# Side-chain substitutions in a minibinder against a FecR family protein

The surface that the binder covers on this FecR family protein has two parts: a helical face bearing hydrophobic and acidic side chains, and an exposed strand edge flanked by loops. The 87-residue binder lays its fourth strand along that edge, while its helix and other strands meet the helical face. All structures and changes in binding described here come from prediction, not measurement.

Target sequence: MKSERIVELIARKTGQAASAEELAELEMLLTENPEYRFMEEVFNSIESSPQLTSLRPTEQEIMNSGWQQLELRLHTIQEAPVNKKKYLWAAAVALLLATAGGTWLWRSGGTKPMVAAATHSIHSPLGHTIHTVLPDGTKVWLNAGSRLTYSDRFSDSARDVTVTGEVFFDVVKDDTKPFVVHTNDLSIQVLGTSFNVKAYGDDRKAEVTVIGGKVQVVMSKSPEKKVVLLPHEKLVLSLEKVNITQPTTAIQHATFQVQGLTDSKDSSLVVETAWRDQKLAFMNETFIEVAKKMERLYDVKIHFEDEALQQEVLSGVFEKEDIDKALQLLQMTTGFHYSMTATDIYLSK

Starting binder: MSPARRNAELLSSLELRSTRGNREEELDVALFRAGDFYIGVIELYEYENGRLIAGDILEEFLISPELRDFLFRAADSIEEFLREARQ

The predicted pose of the binder on its target:
Amino acid sequence: MKSERIVELIARKTGQAASAEELAELEMLLTENPEYRFMEEVFNSIESSPQLTSLRPTEQEIMNSGWQQLELRLHTIQEAPVNKKKYLWAAAVALLLATAGGTWLWRSGGTKPMVAAATHSIHSPLGHTIHTVLPDGTKVWLNAGSRLTYSDRFSDSARDVTVTGEVFFDVVKDDTKPFVVHTNDLSIQVLGTSFNVKAYGDDRKAEVTVIGGKVQVVMSKSPEKKVVLLPHEKLVLSLEKVNITQPTTAIQHATFQVQGLTDSKDSSLVVETAWRDQKLAFMNETFIEVAKKMERLYDVKIHFEDEALQQEVLSGVFEKEDIDKALQLLQMTTGFHYSMTATDIYLSK
Amino acid sequence: MSPARRNAELLSSLELRSTRGNREEELDVALFRAGDFYIGVIELYEYENGRLIAGDILEEFLISPELRDFLFRAADSIEEFLREARQ
């Protein structure tokens, strides 16, 4: 209530439409609720910042470089007072331009052409796992559909690797050369630990599970915030799209949480790392999540014809079952029908 | 800072903290300018015994007409944080 009124009054002040009584009310509300003064500082920074003042000539120069011409064309086509359809179109165009501009700025400001160091790539295709040893003696396991890369400069000053998919590391201890795993959303630093990283690009989730030692995780969205994981802890990062019910914005939403290992009721089973022993383990997981594991393990595509089936919760452990047997075992606990081609499986109620 | 924020100018920010026993919550609200657009950030962090254990990170790319909507979301987040801190 007060927050709503405060924002409304600030908006009226900025539009130079606030009465003297409203300006007095705003100052009283900001005095009583000083945490909201940052909003007034935002508007003051936009209007009176020396950097904003210097940007006005820069904005004119940018507009003359092509952006102004596009904005003018859009402006001359449609002009209606306080039209929500106009705002939706303008927001969509601005979103496109902001996304392109942001991408262009990242490429221009953040990247220099580097002389390519030779890179080494280890790739495990669908249906296969790989076990190998890195140049420092670190043992790695790659689950189906995973990739690990490192450069010729591996172990010069640090041990940097880049991962997509799921990789288990048994890192050789070396306090002088940190071992760093890079994913799209996480950076994981260790000195000598055993841990699992799960970061498939299509999952919108990433997980780091520690078996032994300590792991420090830094999220790309908030690199100043460091999460330390202890043995038998995992970090779960989720990336979600937010449904837009407001004028359009580009929204990125990330949540993370430190959790314990999955409770499997079998103390000898670590669900998060069972894939190293060629087991497909899942405990209280949705059918859609289990299907993703099956697609990778069996190199198949699984199609749900009924969306409600995707949300059925499953628990189980498969060893050495082929896809047909695995589906038959799941049918014993969940009512569904399936049909199968060589590469595609169709599930229905 | 995320890669998008590294080349952006910080316009204003707010950090609120609330401590209850061995738990601490931190709300960070910030607005950046990046050329012709803005980046609005609302972050909530939870600590237990000084260890960061959870977070909720919202990052929005905005144009000028959308700033009002971001300010409403930020105001709602501040109000909720302060209400929960008093419980």

Each trial makes substitutions in the reference, the best binder so far, which is initially the starting design.

## 1. G55I and A75K

Binder G55, in the fourth strand, forms a backbone hydrogen bond with target F256; helical A75 rests against target S3, Y36 and M39. The variant is a much poorer predicted binder. I55 keeps the bond and contacts F256, K75 reaches target V7 and M39, and the binder shifts, its Y45 and L52 losing F256. Crowding around that ring is a plausible cause, though the lysine may contribute.

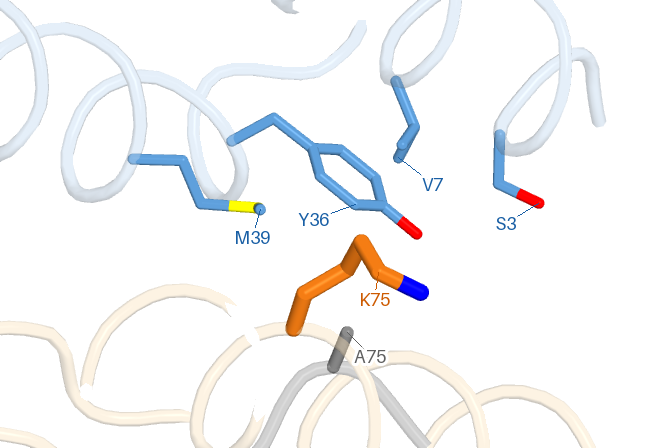
A75K with target S3, V7, Y36 and M39, showing the old side chain in gray, the new in orange and target residues in blue. Here and below, any dashes link polar atoms that lie close in one sampled model; the description keeps to bonds found in a majority of the models.

## 2. I53L and L82K

In the binder, I53 pairs with and packs against target V258, and L82, near the helix end, touches target E35. The substitutions are predicted to be tolerated, and the reference stands. L53 preserves both interactions. K82 gains a salt bridge to E35 and a hydrogen bond to target N33, perhaps offset as binder E79 approaches the like-charged E35.

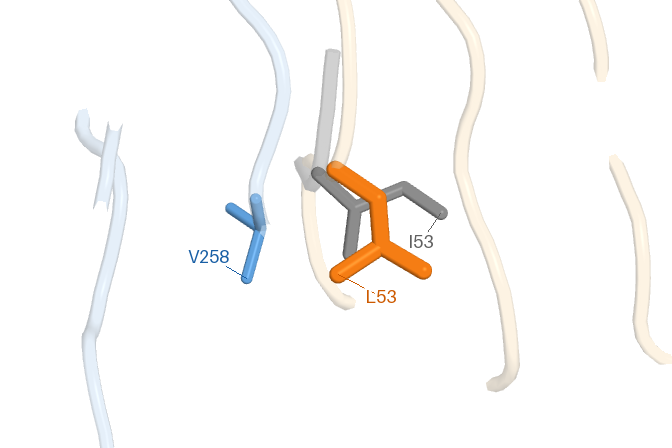
I53L beside target V258, with the old binder superposed on the new pose.

## 3. L14H, A54F and F61V

Binder L14, in the first strand, contacts target F38. Along the fourth, A54 touches target Q257, and F61 meets target A250 through packing and a backbone bond. Predicted binding is essentially unchanged. All three replacements keep these partners, suggesting some freedom in side-chain size.

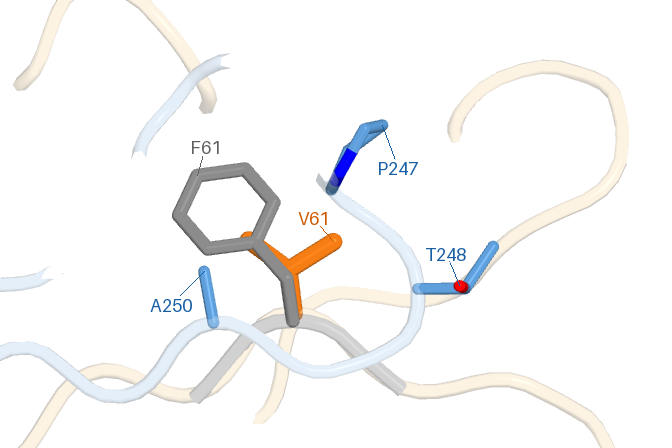
F61V near target P247, T248 and A250, with the old binder superposed.

## 4. P3E, L58T and I78V

Binder P3 grazes target S220, L58 lies against target I251 and H253, and helical I78 contacts target E35, Y36 and F38. This combination is predicted to be tolerated. E3 has no stable partner, T58 only brushes the target strand, and V78 retains just E35, so the lost packing appears dispensable.

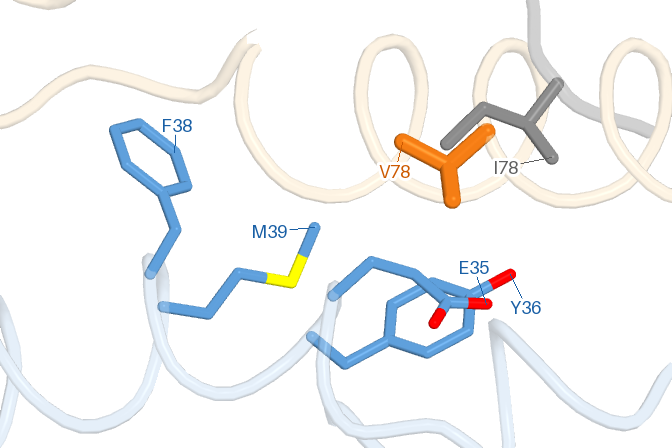
I78V with target E35, Y36, F38 and M39.

## 5. P65E and F72I

Both positions lie in the binder helix, where P65 has no persistent target contact and F72 leans on target E4 and V7. The variant is a better predicted binder and becomes the reference. E65 also has no partner, and I72 touches only V7, so added contacts do not explain the gain. Removing proline may stabilize the helix, or isoleucine may fit better; the effects are not separated.

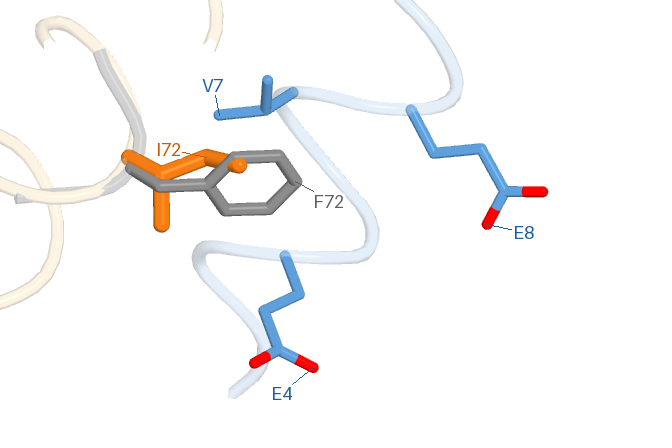
F72I with target E4, V7 and E8.

## 6. V29T and E65Q

Binder V29, in the second strand, packs against target F38, while E65 makes no stable contact. The pair is predicted to be neutral. T29 leaves F38 and Q65 skims target L55 and Q60 in a shifted pose. Neither the valine contact nor the charge at binder position 65 seems essential.

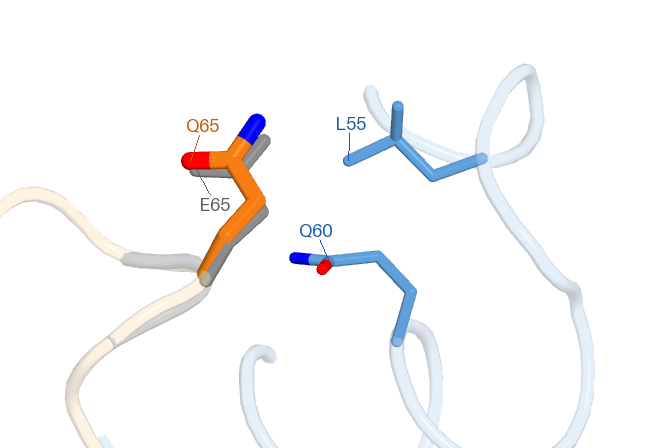
E65Q near target L55 and Q60, with the old binder superposed.

## 7. S2K, Y45W and G55D

Binder S2 lightly touches target S220 and K221. Y45, in the third strand, hydrogen-bonds to target S222 and packs against K225 and F256, the backbone partner of binder G55. These substitutions are predicted to be severely damaging. The complex cannot be modelled with confidence, leaving the new contacts unknown. A larger ring and a carboxylate near F256 could each be disruptive, but no single substitution can be blamed.

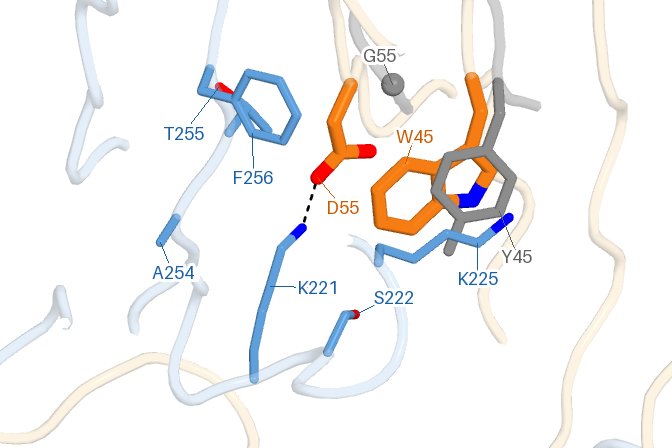
Y45W and G55D with target K221, S222, K225 and F256.

## 8. R33S, A75W and E79L

Binder R33, in the second strand, touches target L52. In the helix, A75 contacts target S3, Y36 and M39, and E79 hydrogen-bonds to S3. The result is an equivalent predicted binder. S33 disengages, W75 rests on M39, and L79 finds target L70 as the pose adjusts. Position 75 thus seems able to accept bulk, which points toward G55I in trial 1, although lysine's charge remains a possible cause.

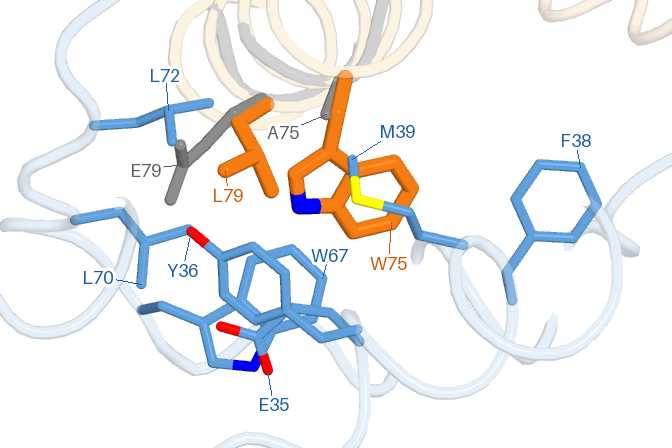
A75W and E79L near target Y36, M39 and L70, with the old binder superposed.

## 9. S13R, F61Y and L82I

Binder S13 brushes target F38, F61 pairs with and packs against target A250, and L82 touches target E35. All three changes together are predicted to be tolerated. R13 has no lasting partner, I82 keeps E35, and Y61 retains only the backbone bond, which may be what matters there.

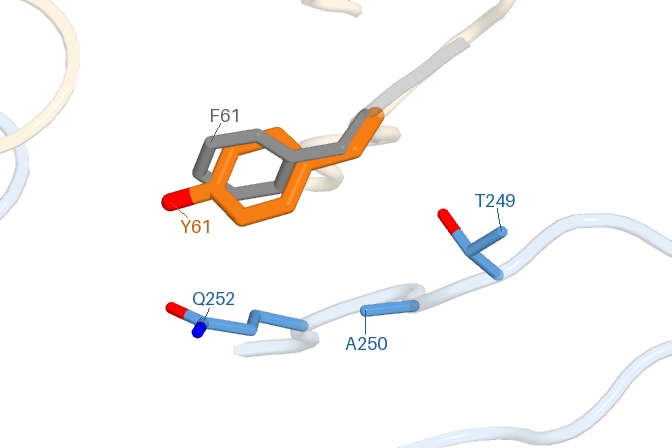
F61Y with target T249, A250 and Q252, with the old binder superposed.

## 10. A30G and I72L

Binder A30, in the second strand, makes no steady contact, and I72 touches target V7. Predicted binding stays level. G30 remains unengaged, while L72 contacts V7 and target E4. Either aliphatic isomer apparently suits this patch.

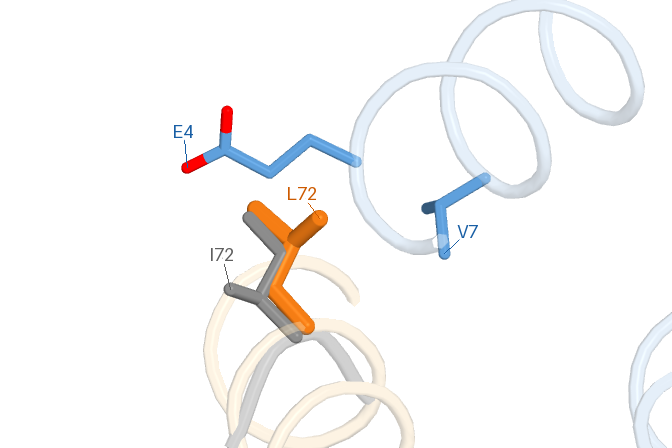
I72L with target E4 and V7, with the old binder superposed.

## 11. F37R, L58T and F61V

Binder F37, in the third strand, lacks a stable partner; L58 contacts target H253, and F61 meets target A250. The variant is neither a better nor a poorer predicted binder. R37 reaches target T248, T58 makes only glancing contact, and V61 keeps its backbone bond. This end of the pairing again seems to depend little on side-chain packing.

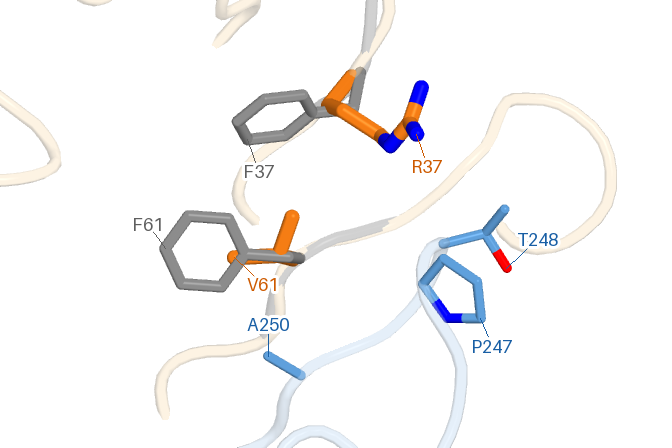
F61V and F37R near target P247, T248 and A250, with the old binder superposed.

## 12. G55F and S64Q

Binder G55 pairs with target F256, and S64, early in the helix, has no regular contact. The substitutions are predicted to be strongly damaging. F55 keeps the backbone bond and contacts target M219, L237 and F256, while Q64 reaches target I46 and L52. The binder moves, however, losing the bond from its R5 to target K221 and the salt bridge from its E26 to target K225. The added ring probably displaces it.

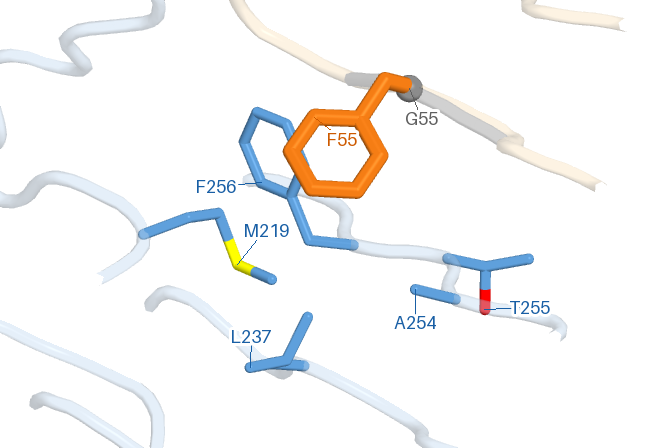
G55F with target M219, L237 and F256, with the old binder superposed.

## 13. L14V, G55A and R73N

Binder L14 contacts target E35 and F38, G55 bonds to the target F256 backbone, and helical R73 has no steady partner. The variant is a poorer predicted binder. V14 keeps only F38, and N73 remains free. A55 retains the bond and touches F256, but binder Y45 and I57 lose that residue. Even a methyl group may intrude here: every trial replacing G55 is unfavorable, though none changes it alone.

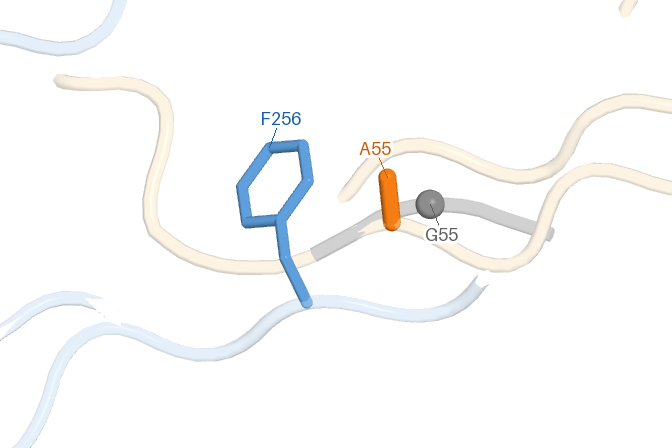
G55A beside target F256.

## 14. L58T, S64R and L82K

Binder L58 touches target H253, S64 is unengaged, and L82 contacts target E35. This set is predicted to be advantageous and becomes the reference. T58 grazes the target strand, R64 packs against target I46, and K82 again bonds to target N33 and forms a salt bridge with E35. Since L58T and L82K appeared in neutral trials, R64 is a likely contributor, perhaps through its long aliphatic stem, but the combination may be needed.

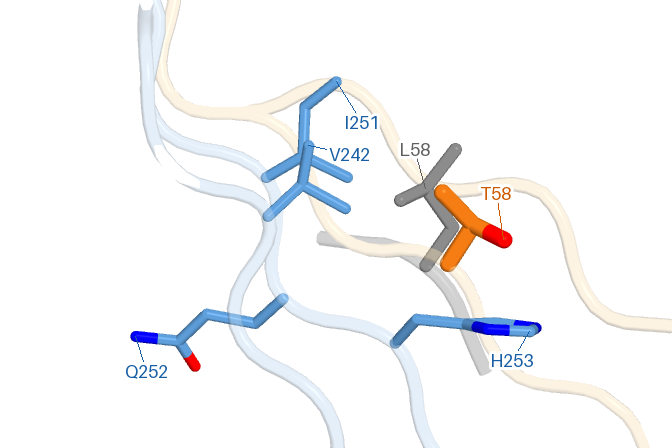
L58T with target I251, Q252 and H253.

## 15. R51T and E60D

In the binder's fourth strand, R51 hydrogen-bonds to the target V228 backbone, packs against L230 and forms a salt bridge with E233; E60 contacts target I251. The pair is predicted to be damaging and is not retained. T51 only brushes V228, and D60 scarcely reaches target A250 and I251. Losing arginine's reach and charge is the likelier cause, although shortening E60 may add to it.

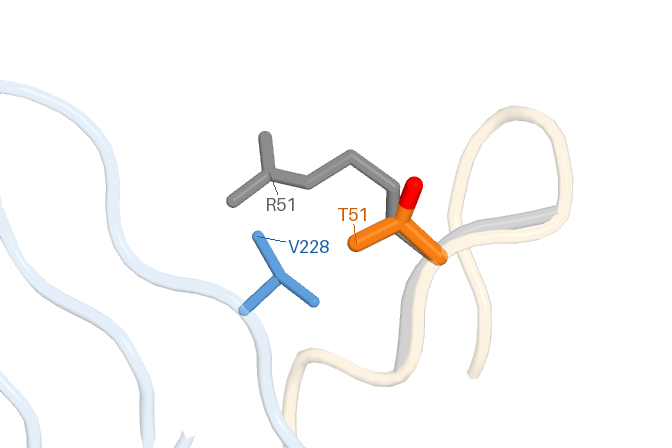
R51T near target V228, with the old binder superposed.

## What the target asks of a binder

The best design comes from trial 14. It carries L58T, S64R, P65E, F72I and L82K, and is a better predicted binder than the starting design, with a confidently modelled interface.

Final binder: MSPARRNAELLSSLELRSTRGNREEELDVALFRAGDFYIGVIELYEYENGRLIAGDITEEFLIREELRDFLIRAADSIEEFKREARQ

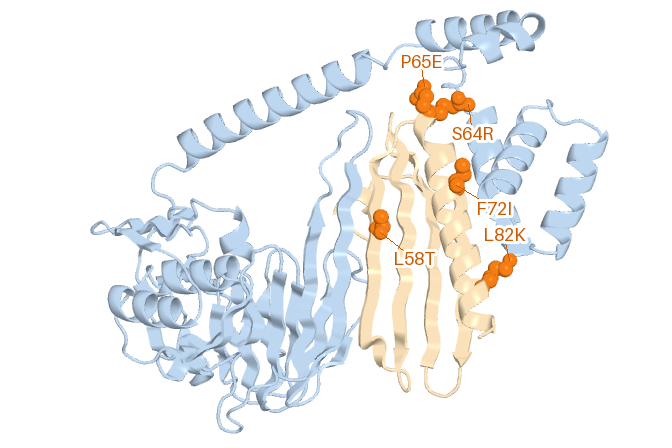
The final complex, with the target in pale blue, the binder in pale orange and side chains that differ from the start as orange spheres.

The predictions favor a strand that pairs through binder positions 53, 55, 57, 59 and 61 with the target edge from V258 to A250. They favor glycine at 55, apparently leaving room for binder Y45, L52 and I57 around target F256. A long cationic side chain at binder 51 suits target E233, while binder E26 and E59 complement target K225 and K221, though these glutamates are untested.

On the helical face, the favored binder has an aliphatic residue at 72 against target V7, arginine at 64 against target I46, lysine at 82 beside target E35, and no proline at 65. These preferences come from combined substitutions. Binder positions 14, 54, 58 and 61 appear permissive. The predictions argue chiefly against any side chain at 55, even one that adds contacts, and against shortening R51 and E60 together.